Reading a nanobody interface on an inclusion body protein

The surface this nanobody covers is a stretch of beta strands, together with nearby loops and a few nonpolar helical residues. It offers aromatic rings to pack against, several acidic side chains and exposed backbone for hydrogen bonding. It belongs to an inclusion body protein from Polyangiaceae, and the sequence shown may be a single domain of that protein.

Target sequence: MSTIYNVLIVIDCDSIMSGTTDPGKVIQMYADPSIVQKDANGSSTQGSYELSIEVQNQDVIRWFMFPKEVKASDTDQGYTAIVSSDYAWNDAKLLASWTAYDGQGTILIYKPDAQPLPSGTTATVATVGDYKPYIQAQAVLPGRPDPGTNQQEAYTFYVDIYQGTTKVKTYSWDPFVTVTQPG

Starting nanobody: QVQLQESGGGLEQAGDSLRLSCAASGLTLSDYRMGWFRQAPGKEREFVAYINPSGGIMYYTNSVKGRFTISRDNAKNTVYLQMNSLKPEDTAVYYCARVNFFGPMRPAEGYDYWGQGTQVTVSS

Co-folded model of the target and the binder:
């Protein structure tokens, strides 16, 4: 039975567009700690732009983009990042079936006139529509892998930076995936 | 101004070991992701190995995995490639290179400074 894992990508578009060139300062990637690998120095790769994860053959990975929105923009067009349309050209060997989703679903919100409630009471909430786009791929080992086989790949991830509806740049970097055939 | 200089190439027999060095001037290597490429006669440059600034993350092309080791000594501003169990197929000019800040690590287009190269020849 395959498992679905989320990878969250935080990207500081404002700093990128103002000239910051160190990817470690502007891209942070996060996943379930149980699948995050350590580097050779023993440091967790959690929160780095080179996040290294280990999943089993046939597991599914979903990447979600979260641009930092720390500037007030009442009158400005800020920068944002979306999954690049170039995902369809990804030639990764261990990640297949790349597909973009709009991620339409629902969230809970408090109703605007909700009052503070005593402990143990149920709050008045509403369910509303929401939109969380992601790209998805399936982890695959080639052929008929023996139990305990594992392989690692540096895959290339692409993002497009927009200002309003205008694409202003495409960036890429190479995080890591290890795919293991369970015993 | 900026220069990467490879050294340590030579003629070896199959099964031997060799260590390549890449010394930098005009830039501080500890800030940068680095890689090794090789180019056999009549072929395009191909990716061999990658190392991140801290030396904690390394990646290798499949044909050298388990035989080659990339490392760095940031105090000496130098990157190394330890090449064990050499094969005739490893014969090439070896280049060290710096990854462009957001460049991908495997294609050569992701690299913006290159060394002059050092020849490695492996006889059967």
């Amino acid at each position: 039975m395959s498992t679905i894992y989320n990878v969250l990508i935080v990207i500081d578009c404002d700093s990128i567009m103002s000239g910051t060139t160190d990817p470690g300062k502007v891209i942070q990637m996060y996943a379930d700690p149980s699948i995050v690998q350590k580097d050779a120095n023993g440091s967790s790769t959690q929160g780095s732009y080179e996040l290294s994860i280990e999943v089993q053959n046939q597991d599914v990975i979903r990447w979600f983009m979260f641009p930092k929105e720390v500037k007030a923009s009442d009158t400005d067009q800020g920068y944002t990042a979306i999954v690049s349309s170039d995902y369809a050209w990804n030639d990764a060997k261990l990640l297949a079936s790349w597909t973009a989703y709009d991620g339409q679903g629902t969230i809970l919100i408090y109703k605007p006139d909700a009052q503070p409630l005593p402990s143990g009471t149920t709050a008045t909430v509403a369910t509303v529509g929401d939109y969380k786009p992601y790209i998805q791929a399936q982890a695959v080992l080639p052929g008929r892998p023996d139990p305990g086989t594992n392989q690692q790949e540096a895959y290339t991830f692409y993002v497009d930076i927009y200002q309003g509806t205008t694409k202003v740049k495409t960036y890429s970097w190479d995080p890591f995936v290890t795919v293991t055939q369970p015993g | 101004q900026v220069q990467l200089q490879e050294s340590g190439g030579g003629l070896e027999q199959a099964g031997d070991s060799l260590r390549l060095s890449c010394a930098a001037s005009g830039l501080t290597l500890s800030d940068y992701r680095m890689g090794w490429f090789r180019q056999a006669p009549g072929k395009e440059r191909e990716f061999v190995a990658y190392i991140n600034p801290s030396g904690g993350i390394m990646y290798y092309t499949n044909s050298v995995k388990g035989r080659f080791t990339i490392s760095r000594d940031n105090a000496k501003n130098t990157v190394y490639l330890q090449m064990n169990s050499l094969k005739p197929e490893d014969t090439a000019v070896y280049y060290c290179a710096r990854v462009n800040f957001f460049g991908p690590m495997r294609p050569a287009e992701g690299y913006d400074y290159w060394g002059q190269g050092t020849q490695v020849t492996v006889s059967s």

All structures and binding changes here are predictions from a computational model, not experimental observations. Residues are numbered sequentially along each chain, not by an antibody scheme.

At the start, the binder's CDR1 rests R33 against target Y49. In CDR2, Y50 and N52 hydrogen bond to target E50, while I57 and Y59 lie against target F176. CDR3 places F102 among target I16, P23, V26, I27 and Y171, and runs positions 104 to 106 along the strands. Each step makes replacements in the binder, starting from the best design so far.

Step 1 replaces Y with H at position 50 and N with Q at position 52. The pair is predicted to be very harmful. Both original side chains hydrogen bond to target E50, and the variant has no reliable placement on the target. A shorter ring and a longer amide may both miss the carboxylate, but their effects cannot be separated here.

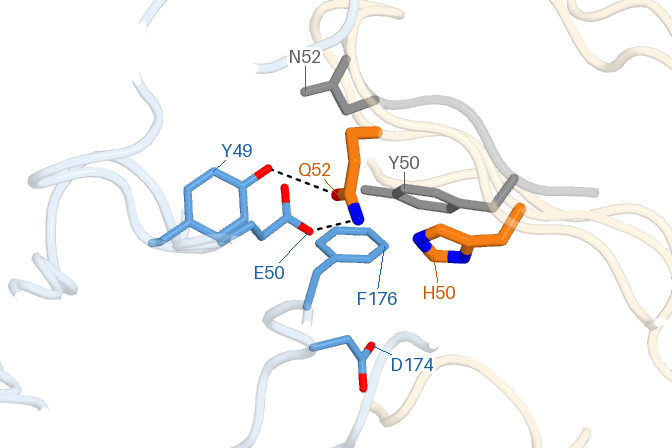
Y to H at position 50 and N to Q at position 52, with old side chains gray, new ones orange, and target Y49, E50, D174 and F176 blue. Here and below, any dashes link polar atoms that lie close in one sampled model; the text follows the consensus of the predictions, so the two can differ.

Step 2, N to L at position 52, is predicted to destabilize the complex greatly. Leucine is close to asparagine in size but cannot donate its side-chain hydrogen bond to target E50. The bound arrangement becomes uncertain. This position probably needs a polar group beside that charge.

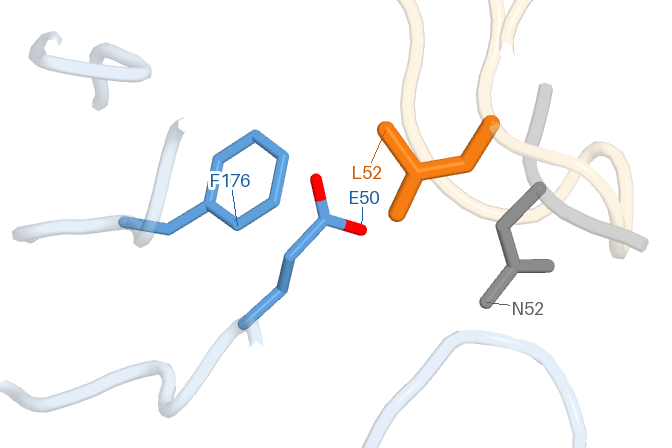
N to L at position 52, beside target E50 and F176.

Step 3 combines S to N at position 54 with R to K at position 106, and is predicted to be helpful. Position 54 keeps its backbone hydrogen bond to target N41, and lysine, like arginine, bonds to the backbone of target A154. Elsewhere, binder F102 gains a backbone hydrogen bond to target S172. CDR3 may settle better along the strands, though neither replacement can take sole credit. Both are carried forward.

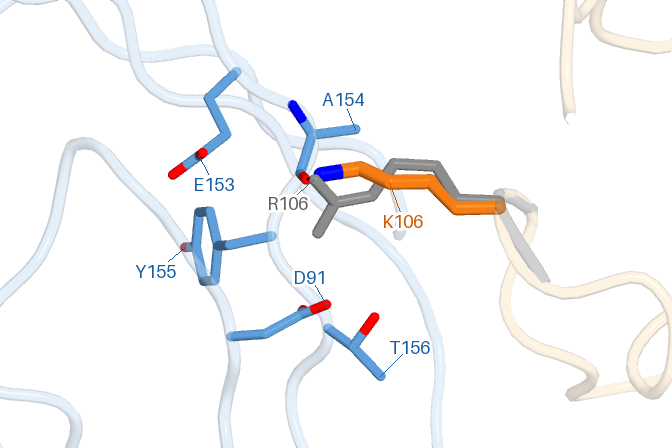
R to K at position 106, near target D91, E153, A154 and T156.

Step 4 makes Y to H at position 50 on its own. The prediction is strong destabilization. Tyrosine hydrogen bonds to target E50, whereas the histidine variant cannot be positioned with confidence. Histidine can also donate a hydrogen bond, so its shorter reach is a plausible problem. This replacement is damaging even without its partner from step 1.

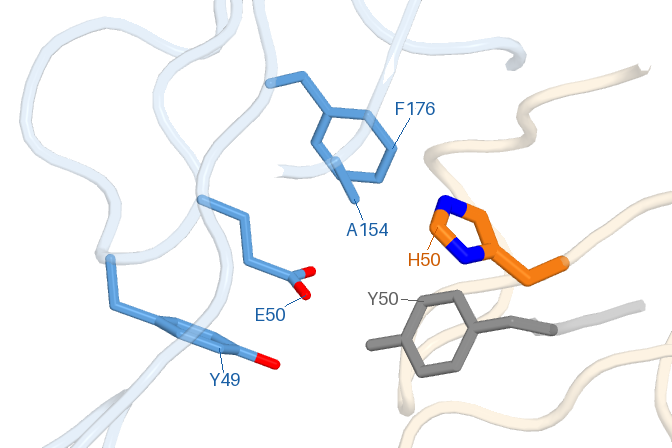
Y to H at position 50, with target Y49, E50, A154 and F176.

In step 5, G to Y at position 55 is predicted to be very harmful. The glycine only grazes target A40 and N41, yet with tyrosine no dependable complex emerges. Glycine permits backbone angles that other residues resist, so the CDR2 turn may need that freedom, or may lack room for a ring.

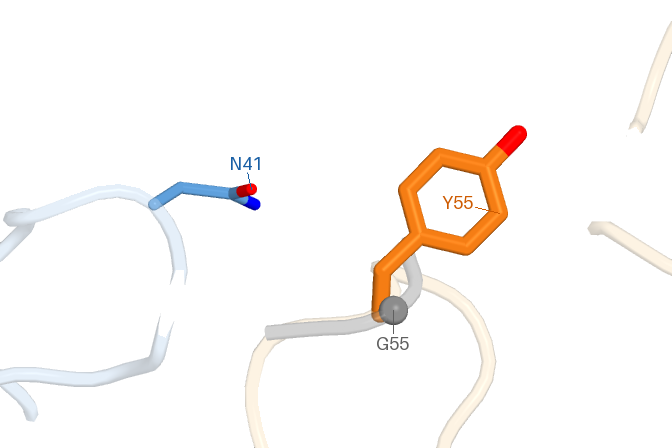
G to Y at position 55, next to target N41.

Step 6 changes M to I at position 105, which is predicted to stabilize the complex. Isoleucine keeps methionine's packing against target A154, D174 and F176 and its backbone hydrogen bond to D174. Binder Y50 now also packs against target F176, and binder K106 forms a salt bridge with target E153. A stiffer, branched side chain may fill the same space while ordering its neighbours. I105 joins the best design so far.

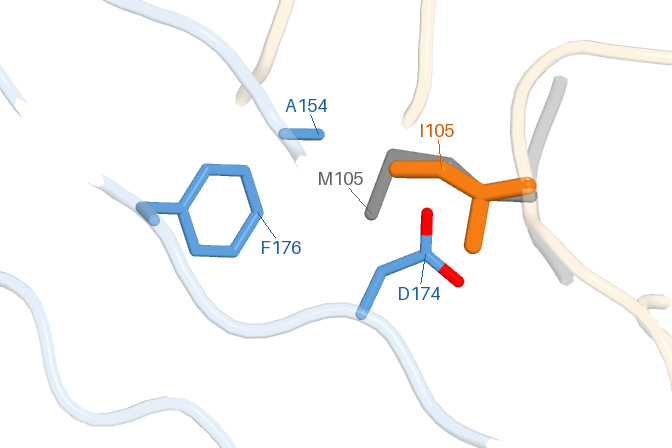
M to I at position 105, against target A154, D174 and F176.

Step 7, G to H at position 103, is predicted to be highly destabilizing. Glycine brushes target S172, and histidine adds only a faint touch on target D174. The losses lie further along CDR3: binder I105 leaves target A154 and F176, and binder K106 loses its salt bridge. Added bulk seems to shift the loop off its seat.

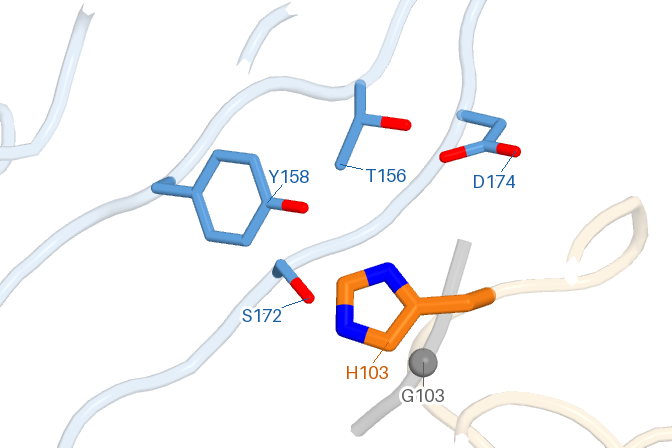
G to H at position 103, near target T156, Y158, S172 and D174.

Step 8 pairs I to S at position 57 with I to Y at position 105. Together they are predicted to do great harm. Both isoleucines lean on target F176, and the variant's structure is too uncertain to assign new contacts. Serine offers less nonpolar surface and tyrosine may crowd the site, so either could be responsible.

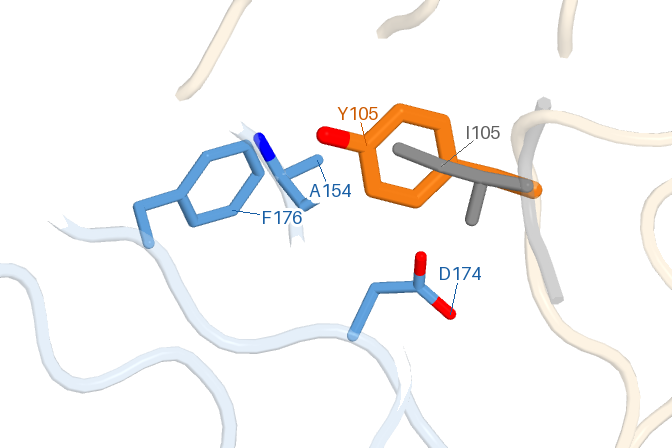
I to Y at position 105, overlaid on the earlier design's pose, with target A154, D174 and F176.

Step 9 brings R to S at position 33 and Y to L at position 50, and is predicted to destabilize the complex severely. Where arginine packs against target Y49, serine hardly reaches it. Leucine loses tyrosine's hydrogen bond to target E50 and only skims target F176, which binder I105 also leaves. Binder F101 gains contact with target D22, apparently too little to offset the shortening of both side chains.

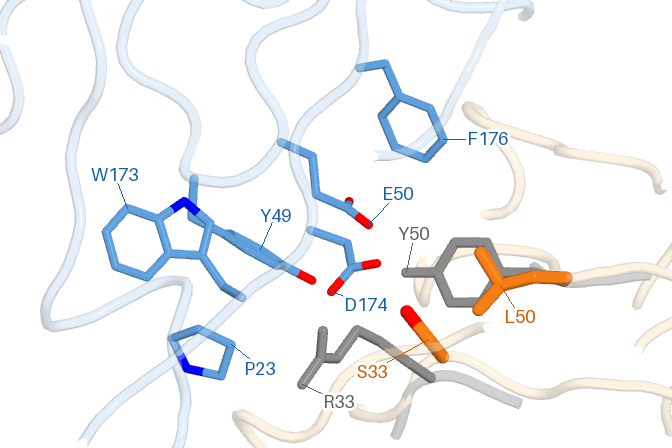
R to S at position 33 and Y to L at position 50, near target Y49, E50, D174 and F176.

Step 10 is R to I at position 33, predicted to be very harmful. Arginine lies against target Y49, while isoleucine leaves the binding geometry unresolved. A short, branched side chain probably cannot mimic arginine's long stem and flat, charged tip, which suit an aromatic ring.

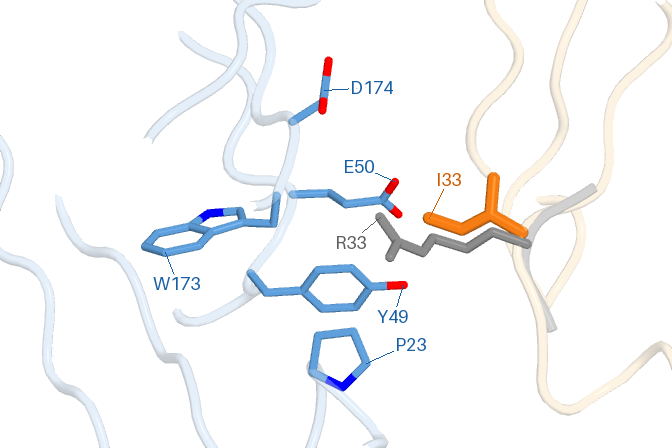
R to I at position 33, overlaid on the earlier design's pose, with target Y49, E50, W173 and D174.

Step 11 tries R to F at position 33. This too is predicted to destabilize the complex greatly, and no trustworthy arrangement replaces arginine's contact with target Y49. A ring does not appear to be enough. Since target E50 and D174 are nearby, the positive charge that serine, isoleucine and phenylalanine all lack may matter.

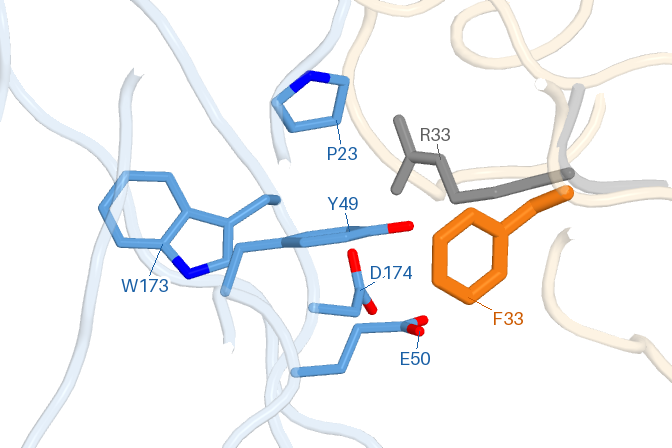
R to F at position 33, overlaid on the earlier design's pose, with target Y49, E50, W173 and D174.

In step 12, G to L at position 56 comes with G to A at position 103. The combination is predicted to be strongly harmful. Binder G56 makes a backbone-to-backbone hydrogen bond with target A40, and binder G103 sits lightly by target S172. The variant cannot be placed reliably. Side chains may distort either close approach, but neither replacement is isolated.

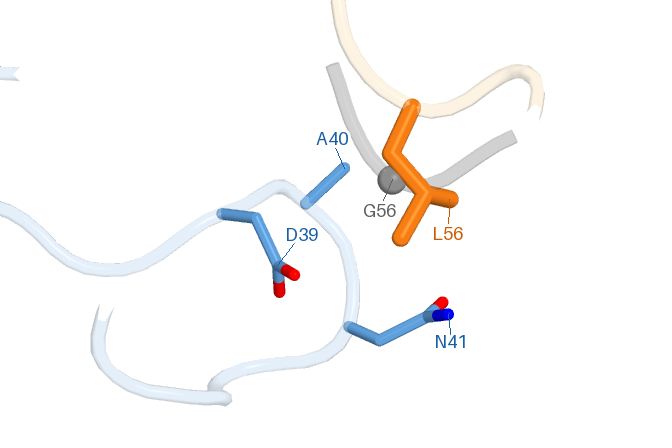
G to L at position 56, beside target D39, A40 and N41.

Step 13, F to Y at position 102, is predicted to be harmless but no improvement. The ring stays against target Y171 and picks up target T21, while the backbone hydrogen bond to target S172 disappears. Binder Y59 and F101 gain contacts with target Q152 and D22, respectively. Gains and losses seem to cancel, and F102 stays.

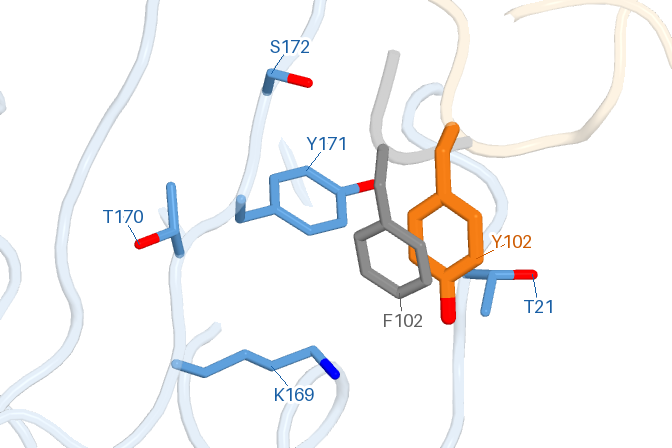
F to Y at position 102, near target T21, Y171 and S172.

Step 14 changes Y to H at position 59. It is predicted to be harmful, though less so than the earlier setbacks. Both rings pack against target E153, A154 and F176, so the contacts do not explain the difference. The smaller, more polar histidine may cover that patch less well.

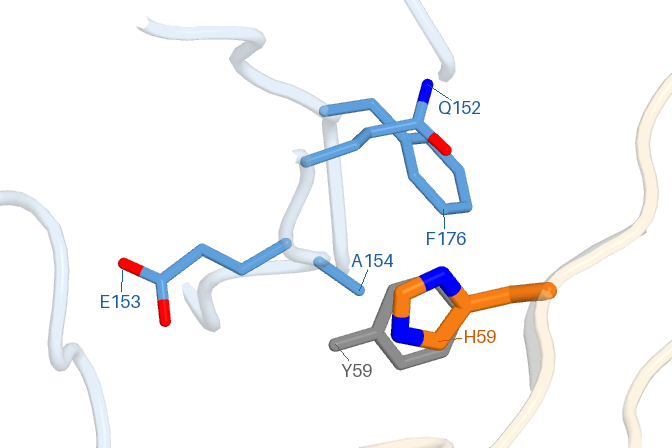
Y to H at position 59, with target Q152, E153, A154 and F176.

Step 15 changes F to P at position 101 and is predicted to be helpful. Either residue rests on target T21, so no new contact accounts for the gain. Proline restricts the backbone and may hold CDR3 nearer its bound shape, right beside binder F102. P101 is carried forward.

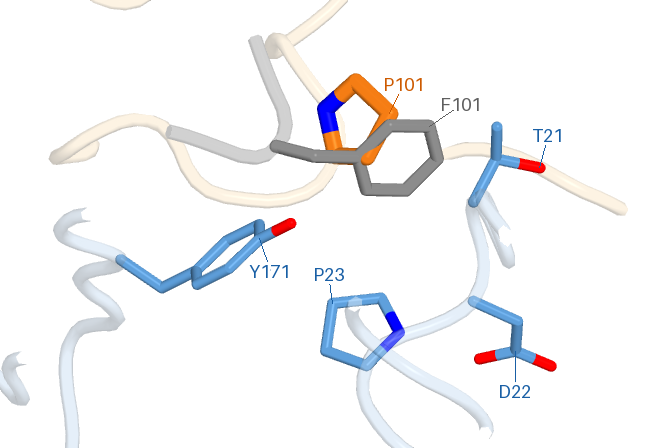
F to P at position 101, near target T21, D22, P23 and Y171.

Step 16 joins M to R at position 58 with P to K at position 107. Predicted stability is essentially unchanged. Position 58 trades a glancing contact with target A40 for one with target Q152. Proline 107 has no steady partner, whereas lysine forms a salt bridge with target D91, and binder Y59 and K106 add contacts with target A154. However, binder F102 loses its packing against target I16, P23 and V26. Neither replacement is kept.

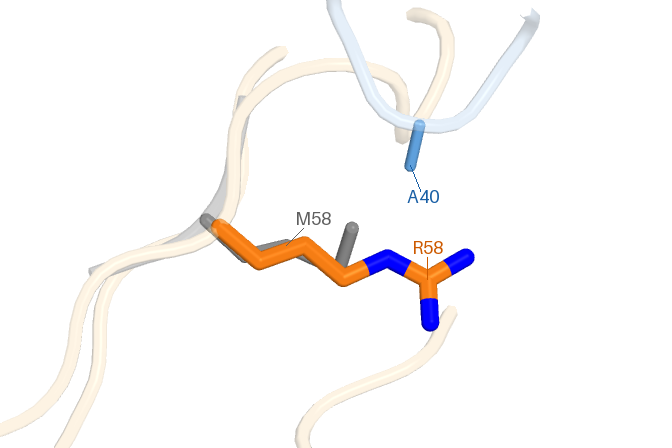
M to R at position 58, with target A40.

Step 17 makes P to K at position 107 alone, and the predicted effect is neutral. The salt bridge to target D91 appears again, with added packing on target T21, A154 and T156, and binder F102 again withdraws from target I16, P23 and V26. The lysine is therefore enough to produce this trade, in which a gain at one end of the loop seems to be paid for at the other. P107 stays.

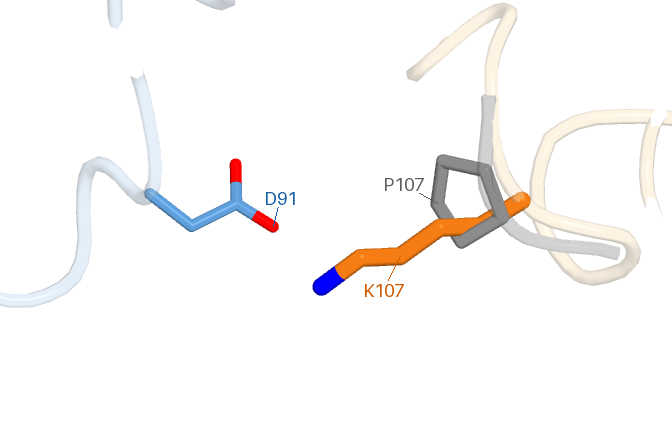
P to K at position 107, with target D91.

The best design overall comes from step 15. It carries S to N at position 54, F to P at position 101, M to I at position 105 and R to K at position 106. It is predicted to form a far more stable complex than the starting nanobody, and its interface is modelled with confidence.

Final nanobody: QVQLQESGGGLEQAGDSLRLSCAASGLTLSDYRMGWFRQAPGKEREFVAYINPNGGIMYYTNSVKGRFTISRDNAKNTVYLQMNSLKPEDTAVYYCARVNPFGPIKPAEGYDYWGQGTQVTVSS

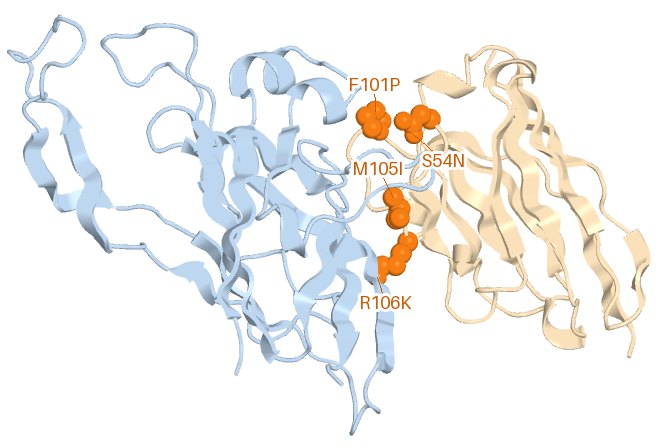
The whole final complex, with the target pale blue, the binder pale orange and the side chains that differ from the start as orange spheres.

The predictions favor a binder that meets target Y49 with arginine at position 33, and target E50 with hydrogen bond donors of suitable reach, Y50 and N52. Around target A154 and F176, they favor close packing from binder I57, Y59 and a branched I105, with binder K106 bonding to the strand backbone. The nonpolar patch around target Y171 takes an aromatic ring at position 102, and proline is preferred to phenylalanine just before it.

The predictions argue against shortening or removing the donors to target E50, putting a hydrophobic residue at position 33, or exchanging binder Y59 for histidine. They also disfavor bulk at binder G55 and G103, and possibly at G56. An extra salt bridge brings no predicted benefit when it comes at the cost of packing by binder F102.